Fitting an antibody to a DUF4258 protein

A lysine on a β-strand lay among the leucines and tyrosines at the antibody's site on the target, a DUF4258 domain-containing protein from Chloroflexota. All structures here were modelled, so every effect on binding is a prediction rather than a measurement.

Target: MTWEEIKLQVSNEAKQLLEERHILEDEVRQVIHHAETEGEKLYLPDENRYLAKLGIGKATFYVEYSIEDGNYIVRSAYAHKAEIKG

Starting antibody Fv, numbered sequentially along each chain: VH: EVQLVESGGGLVQPGGSLRLSCAASGYTSDVYFDNWVRQAPGKGLEWVGRILSVLDIKQYSGKFKGRFTISADTSKNTAYLQMNSLRAEDTAVYYCARAKFDPFSPLSVWGQGTLVTVSS VL: DIQMTQSPSSLSASVGDRVTITCRSSQSLLYSNGKNALEWYQQKPGKAPKLLIYKASSLESGVPSRFSGSGSGTDFTLTISSLQPEDFATYYCFQTYRGRSTFGQGTKVEIK

Structure prediction before any mutation:
């Protein structure tokens, strides 16, 4: 499975958040794909959600997501340009 | 280097409220969890909870039953612990501690602690 | 919540002794990459805790090499190979597995 094949569900609220923060859905797919293939994710037991990060270019992207029936539901995302060993 | 300073502790009557602050100084460009840890006199350390401010994600120990709320103001580089309906057993030194966003990142930076005394 | 149980609760030892403290978690702390979400902290009276070991066996910068961590999954050990006067303190294990953290109850190391 490639990162392009990740099936996202993005609510209107999440879509607005991504636009405000200048985060592309393809960047979210890449973060989720990395998290699922490498197992590098944090679990939030109260919400049954995951947190993951991935460096893409000069920024690190953080995604909160959940999984339902093979779909990845985007809950929130943040992009951070790190000055230290990015 | 990042430095953390807690404030807002003091004497409060049972049933009262306090808000503790954890102010960070020094430069950081990393995303991090700010944690609250307490220690009753003569007792061990107890993790209260943490916040990832940039996503507004909060996690709490199951032991506190919603009386405590963690928040942050990223513009002030400050995390808060709101404590309500305080009880004598909440008497403790309250520390803040910072970890990077990573399951393996330790609590590498600690404040000095602030004492909360809940007594009549 | 994952429960963390340390043993012993306290011990008395002399300078130069080898000291071993154990920590058991109620669930595995092992991730698929082979790393454990387990740390060891030292605390002296009136002071904030100080990090010694992270990822079960990685020594924090500036911590003397007489400290070492071992174990995996649910059973972990902190070892002080030759106890020094400054090592009399309380030691805590701490798990950071999957979002909710827990300290062990602590082990007080005292002068014999």
């Amino acid at each position: 499975m490639t990162w392009e094949e990740i099936k996202l569900q993005v609510s209107n609220e999440a879509k607005q958040l991504l636009e405000e923060r200048h985060i592309l859905e393809d960047e979210v797919r890449q973060v989720i794909h990395h998290a699922e293939t490498e197992g590098e994710k944090l679990y939030l037991p109260d919400e049954n959600r995951y947190l993951a990060k991935l460096g893409i270019g000069k920024a690190t992207f953080y995604v909160e997501y959940s999984i339902e029936d093979g779909n990845y539901i985007v809950r929130s995302a943040y992009a951070h340009k790190a000055e230290i060993k990015g | 280097e990042v430095q953390l300073v807690e404030s807002g502790g003091g004497l409060v009557q049972p049933g009262g409220s306090l808000r503790l602050s954890c102010a960070a100084s020094g430069y950081t460009s990393d995303v991090y969890f700010d944690n609250w840890v307490r220690q009753a006199p003569g007792k061990g350390l107890e993790w209260v909870g943490r916040i990832l401010s940039v996503l507004d994600i909060k996690q709490y120990s199951g032991k506190f039953k919603g009386r405590f709320t963690i928040s942050a103001d990223t513009s002030k580089n400050t995390a808060y612990l709101q404590m309500n309906s305080l009880r004598a057993e909440d008497t403790a030194v309250y520390y803040c501690a910072r970890a990077k966003f990573d399951p393996f990142s330790p609590l590498s930076v600690w404040g000095q602690g602030t004492l909360v005394t809940v007594s009549s | 919540d994952i429960q963390m149980t340390q043993s012993p609760s306290s011990l008395s030892a002399s300078v130069g002794d080898r000291v071993t403290i154990t920590c058991r978690s109620s669930q595995s702390l092992l991730y698929s990459n082979g790393k454990n979400a387990l740390e060891w902290y030292q605390q002296k009276p009136g002071k904030a805790p100080k990090l010694l070991i992270y990822k079960a066996s990685s020594l924090e910068s500036g911590v003397p090499s007489r400290f070492s961590g071992s174990g995996s999954g649910t059973d972990f050990t902190l070892t002080i190979s030759s106890l020094q006067p400054e090592d009399f303190a309380t030691y805590y294990c701490f798990q950071t597995y999957r979002g909710r953290s827990t300290f062990g109850q602590g082990t007080k190391v005292e002068i014999k």

Round 1 tried heavy-chain Asp30Glu + Leu55Tyr + Ile57Val. The aspartate had grazed target His80, the leucine had covered target Ser76, Ala77 and Tyr78, and the isoleucine had met target Leu44, Leu51 and Glu64. The variant came out far behind in the prediction, with no reliable placement. Enlarging one packing residue while shrinking another may have spoiled the fit.

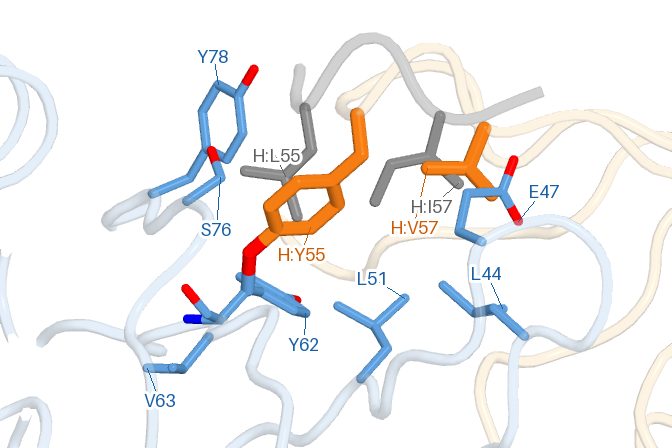
Heavy-chain Leu55Tyr + Ile57Val, old side chains gray and new orange, with target Leu44, Leu51 and Tyr78 in blue. In every panel, a dashed line is a polar contact in that particular model; the discussion ignores those that don't recur across predictions.

Round 2 combined heavy-chain Phe33Trp + Gln59Trp + light-chain Arg98Met, replacing residues that rested on target Leu42, Leu44 and Tyr43, respectively. The prediction put it far behind the incumbent. Its pose was uncertain, perhaps because the tryptophans needed too much room.

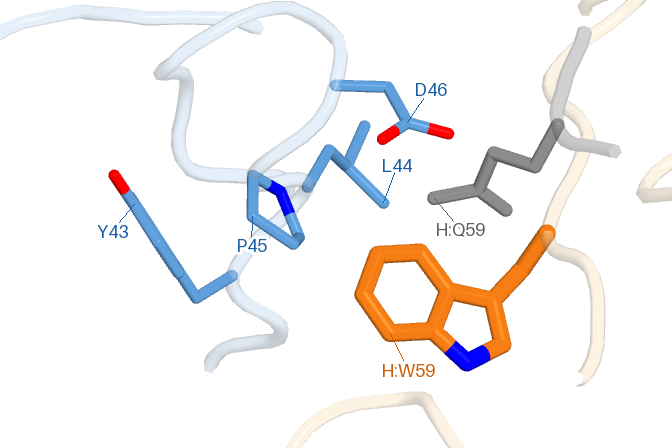
Heavy-chain Gln59Trp beside target Tyr43 and Leu44.

In round 3, heavy-chain Val54Ala + Pro103Leu + light-chain Tyr31Phe altered contacts with target Tyr78, Leu42 and, faintly, Lys41. It came out about level and was not kept. Of the new residues, only the leucine held any contact, skimming target Gly39 through Leu42. Gains and losses elsewhere may have cancelled.

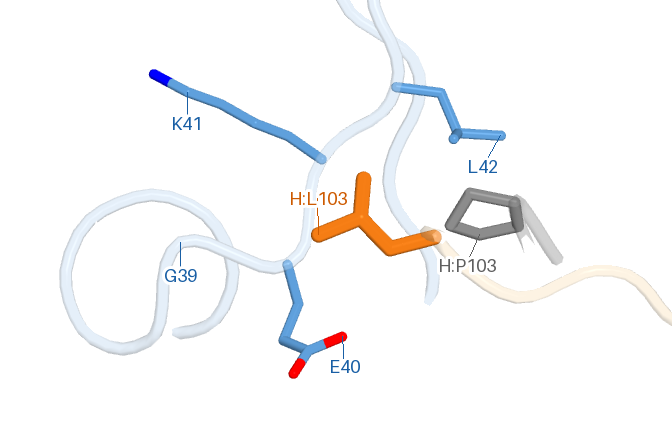
Heavy-chain Pro103Leu along target Gly39 through Leu42.

Round 4 brought heavy-chain Asp30Ser + Val31Phe + Ile57Lys. The aspartate had bordered target His80, the valine had nestled against target Tyr62, Tyr78 and His80, and the isoleucine against target Leu44, Leu51 and Glu64. This design fell behind in the prediction and lacked a dependable pose. Crowded rings or a charge beside the leucines could have been responsible.

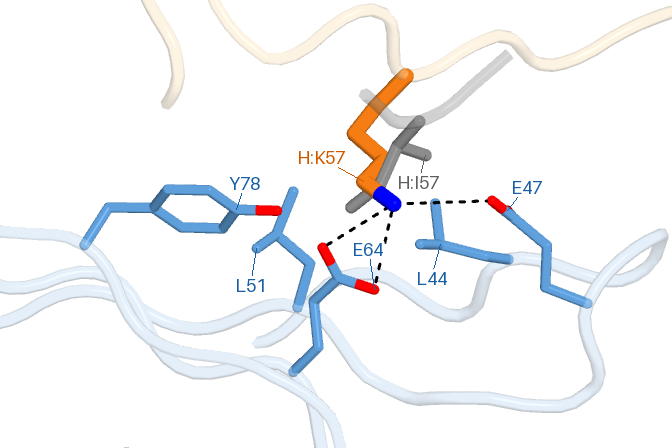
Heavy-chain Ile57Lys near target Leu44, Leu51 and Glu64.

Round 5 tested heavy-chain Val54Tyr + Ile57His + light-chain Gly99Tyr, where the old residues met target Tyr78, the target's Leu44 patch and, marginally, target Tyr43. It came out behind. No trustworthy placement emerged, possibly because the added rings were hard to accommodate.

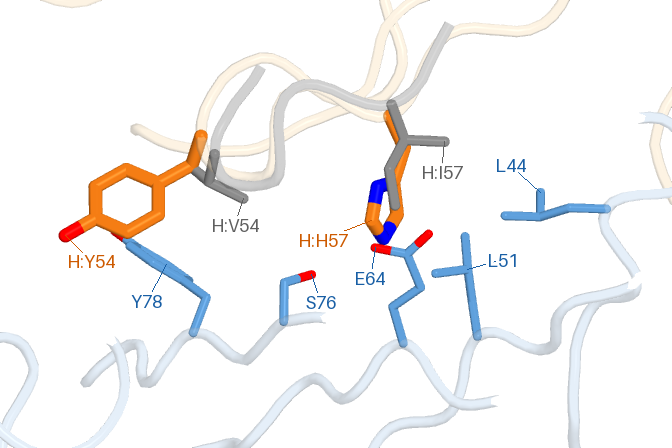
Heavy-chain Val54Tyr + Ile57His, overlaid on the earlier pose, with target Leu51 and Tyr78.

Heavy-chain Val31Ser + Leu52Lys, in round 6, replaced the valine among the target's aromatic rings and a leucine just reaching target Leu51. The pair landed far behind in the prediction, its position unresolved. Polar groups probably suited these greasy surfaces poorly, since burying them strips away water.

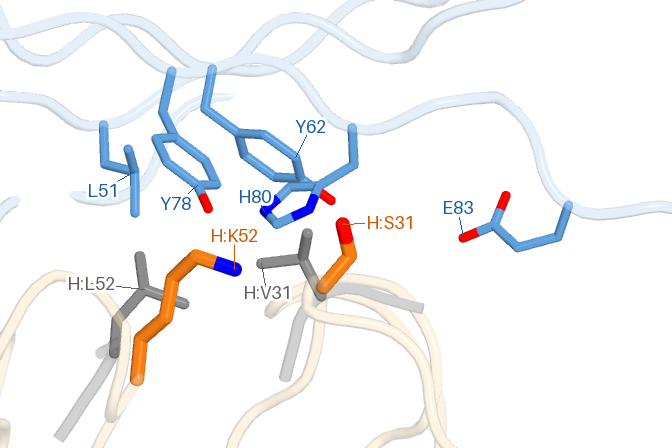
Heavy-chain Val31Ser + Leu52Lys with target Leu51, Tyr62 and Tyr78.

Round 7 made heavy-chain Val31Leu + light-chain Arg100Ser, changing the same valine and an arginine salt-bridged to target Asp46. It came out far behind, without a credible pose. Serine could not supply the charge, though the larger leucine may also have contributed.

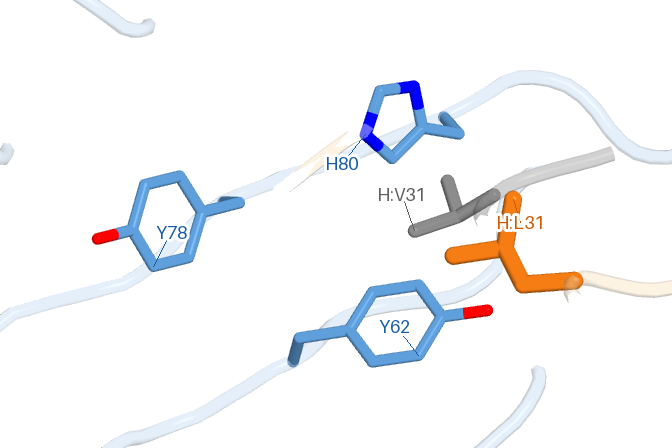
Heavy-chain Val31Leu among target Tyr62, Tyr78 and His80.

Round 8 introduced heavy-chain Tyr27Leu + Leu55His. The tyrosine had brushed target Glu83, and the leucine had lain across target Ser76 through Tyr78. The prediction placed it behind and left the docking unclear. Like tyrosine earlier, histidine may have followed that strand less well than leucine.

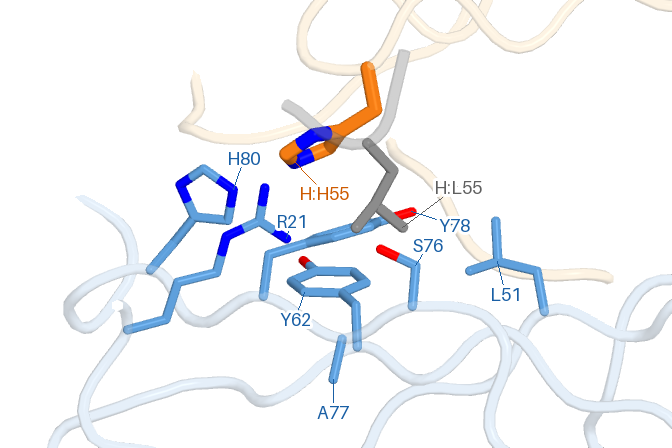
Heavy-chain Leu55His beside target Ser76, Ala77 and Tyr78.

Round 9 tried heavy-chain Ser29Ile + Phe101Leu + light-chain Arg98Leu. The serine had a backbone hydrogen bond with target His80, and the arginine leaned on target Tyr43. The phenylalanine sat against target Leu42, Leu51, Ala52, Lys53 and Tyr62, with a backbone hydrogen bond to that lysine. The result was roughly level, so the starting design stayed. Both leucines preserved their predecessors' contacts, suggesting that this pocket did not require a ring. The isoleucine lost hold of the target, while light-chain Lys35 gained a possibly compensating salt bridge to target Glu40.

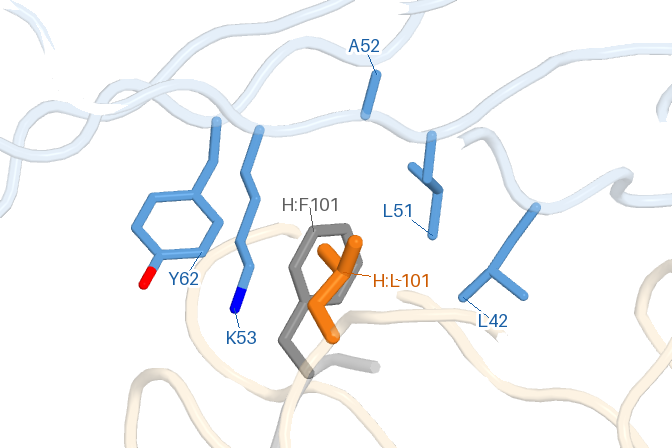
Heavy-chain Phe101Leu with target Leu42, Leu51, Lys53 and Tyr62.

In round 10, heavy-chain Tyr27Lys + light-chain Gly99Trp changed residues in glancing contact with target Glu83 and Tyr43. The variant came out far behind and could not be placed reliably. The light-chain loop may have needed glycine's small size or flexibility.

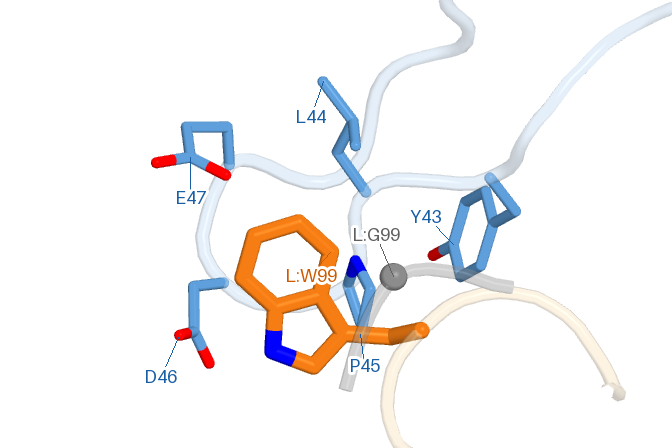
Light-chain Gly99Trp near target Tyr43 through Glu47.

Round 11 used heavy-chain Ser29Asp + Phe101Ile + light-chain Arg98Asn, revisiting the contacts with target His80, the target's Leu51 pocket and target Tyr43. It came out ahead in the prediction and became the incumbent. Both backbone hydrogen bonds survived, although the isoleucine's packing narrowed to target Leu51 and Tyr62 and the asparagine only grazed target Tyr43. The benefit may have come from resettling: heavy-chain Phe33 and Leu52 now pressed on target Leu51, and heavy-chain Val54 gained a backbone hydrogen bond with target Arg21.

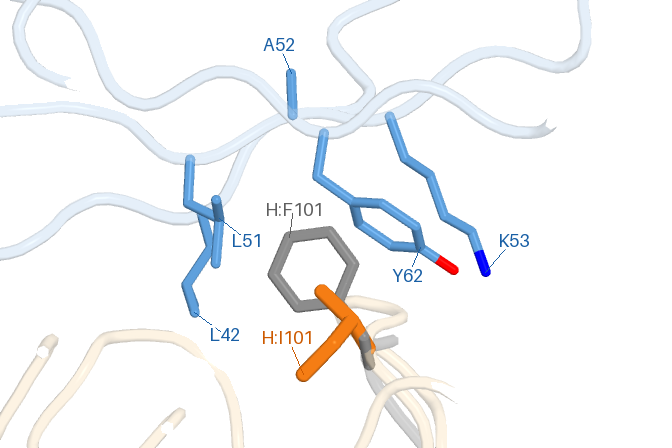
Heavy-chain Phe101Ile with target Leu51, Lys53 and Tyr62.

Round 12 applied heavy-chain Ile101Phe + Pro103Ile + light-chain Asn98Tyr to that isoleucine, a proline then resting on target Lys41, and that asparagine. The prediction put it ahead, and it was carried forward. Phenylalanine recovered its broad contacts, the new isoleucine met target Glu40, and the tyrosine lay against target Tyr43. Heavy-chain Asp29 added a hydrogen bond to target His80. Together these plausibly outweighed losses elsewhere, including the bond to target Arg21.

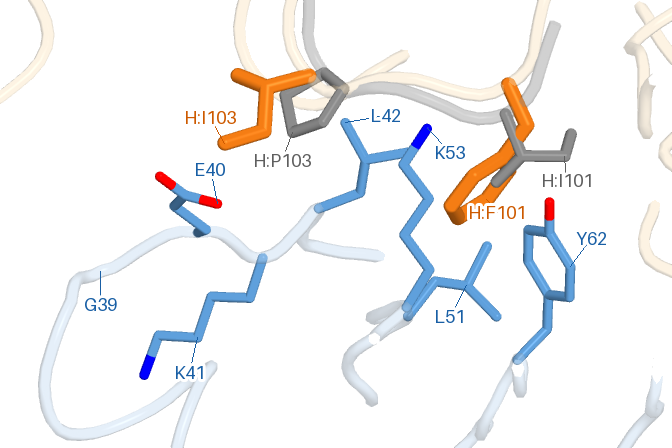
Heavy-chain Ile101Phe + Pro103Ile with target Glu40, Leu42, Leu51 and Tyr62.

Round 13 paired heavy-chain Phe104Val + light-chain Tyr98Asn. The phenylalanine had no lasting target contact, while the tyrosine touched target Tyr43. This variant came out ahead and took over. Asparagine reached target Tyr43 and Pro45, and target Glu40 gained a hydrogen bond from light-chain Asn33 and a salt bridge from light-chain Lys35. Smaller side chains perhaps let the light chain approach, although heavy-chain Gln59 left target Leu44.

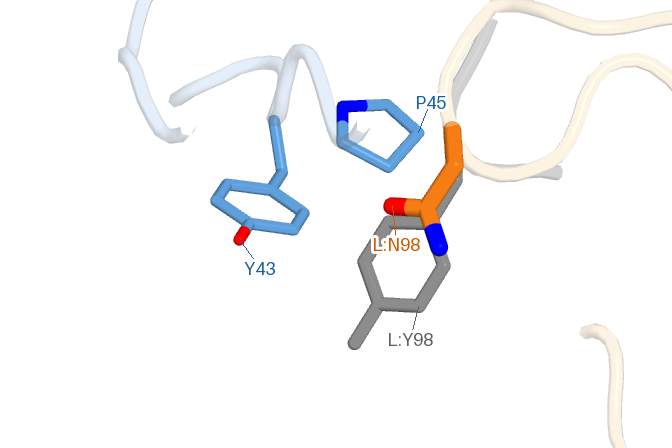
Light-chain Tyr98Asn beside target Tyr43 and Pro45.

Round 14 tested heavy-chain Phe101Leu + Ile103Phe, at the target's Leu51 pocket and on target Glu40 and Lys41. It fell far behind in the prediction. Both positions packed less widely, and the light-chain bonds to target Glu40 vanished. Because the leucine had been tolerated in round 9, the new ring was the likelier cause, though neither replacement was tested alone.

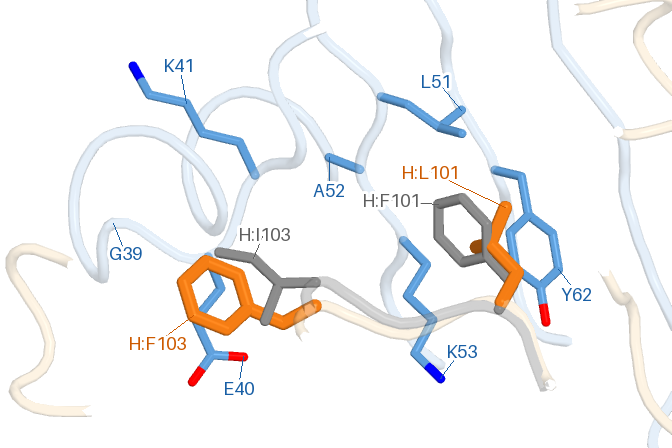
Heavy-chain Phe101Leu + Ile103Phe with target Glu40, Leu51 and Tyr62.

Round 15 made heavy-chain Asp30Tyr + light-chain Thr96Asp. The old aspartate had skimmed target Tyr62 and His80, and the threonine had no stable target partner. The design came out ahead and became the incumbent. The tyrosine merely brushed target His80 and the new aspartate made no steady contact, so their own contacts did not explain the gain. The effect may have been indirect: heavy-chain Asp102 formed a salt bridge with target Lys53, heavy-chain Asp29 met target Ala82, and light-chain Asn98 traded packing on target Pro45 for a hydrogen bond to the backbone of target Tyr43.

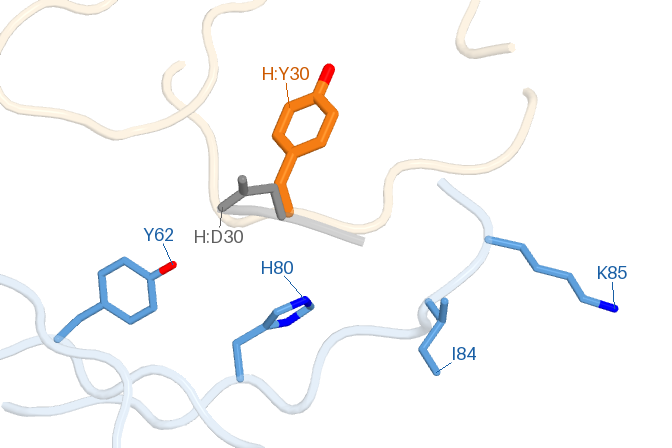
Heavy-chain Asp30Tyr near target Tyr62 and His80.

Round 16 combined heavy-chain Tyr27Asp + Val31Leu + light-chain Asn33Tyr. The old residues had, respectively, grazed target Glu83, packed among the target's aromatic rings and hydrogen-bonded to target Glu40. The prediction left it far behind. Leucine kept the ring contacts and added a backbone hydrogen bond with target Tyr62, but the other new residues held no contact, and heavy-chain Asp29 lost a hydrogen bond to target His80 and its packing on target Ala82. The missing polar bonds probably mattered.

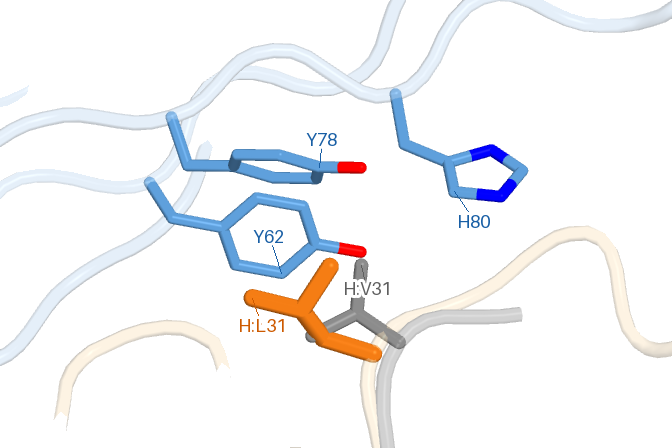
Heavy-chain Val31Leu against target Tyr62, Tyr78 and His80.

The round 15 design was the best overall, far ahead of the start in the prediction and with a confidently modelled interface. It carried heavy-chain Ser29Asp + Asp30Tyr + Pro103Ile + Phe104Val and light-chain Thr96Asp + Arg98Asn.

Final design: VH: EVQLVESGGGLVQPGGSLRLSCAASGYTDYVYFDNWVRQAPGKGLEWVGRILSVLDIKQYSGKFKGRFTISADTSKNTAYLQMNSLRAEDTAVYYCARAKFDIVSPLSVWGQGTLVTVSS VL: DIQMTQSPSSLSASVGDRVTITCRSSQSLLYSNGKNALEWYQQKPGKAPKLLIYKASSLESGVPSRFSGSGSGTDFTLTISSLQPEDFATYYCFQDYNGRSTFGQGTKVEIK

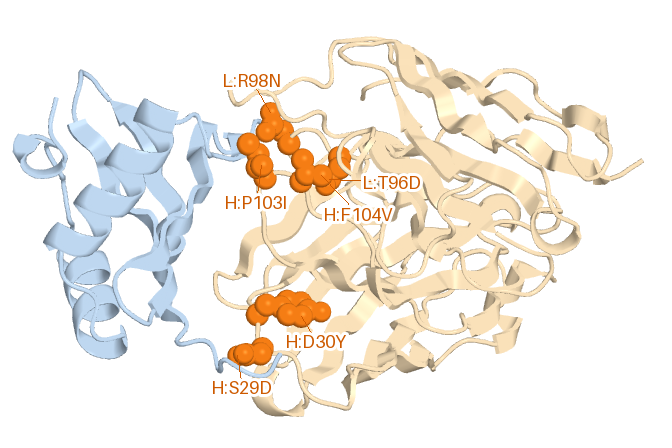
The final complex, target pale blue and binder pale orange, with side chains changed from the start as orange spheres.

The predictions favored a hydrophobic centre on the target's strands. Heavy-chain Phe101 lay against target Leu42, Leu51, Lys53 and Tyr62, where leucine or isoleucine also served in some combinations. Heavy-chain Val31, Leu55 and Ile57 supplied modest aliphatic side chains for the neighbouring surface, and heavy-chain Ile103 covered target Glu40 through Leu42.

Around that centre they favored polar partners: heavy-chain Asp29 for target His80, heavy-chain Asp102 for target Lys53, light-chain Asn33 and Lys35 for target Glu40, light-chain Asn98 for target Tyr43, and light-chain Arg100 and heavy-chain Lys65 for target Asp46. They disfavored variants that resized or added polarity at heavy-chain 31, 55 or 57, put rings at light-chain 99, or removed partners of the target's acidic residues. Since replacements always came in groups, each positional preference remained an inference.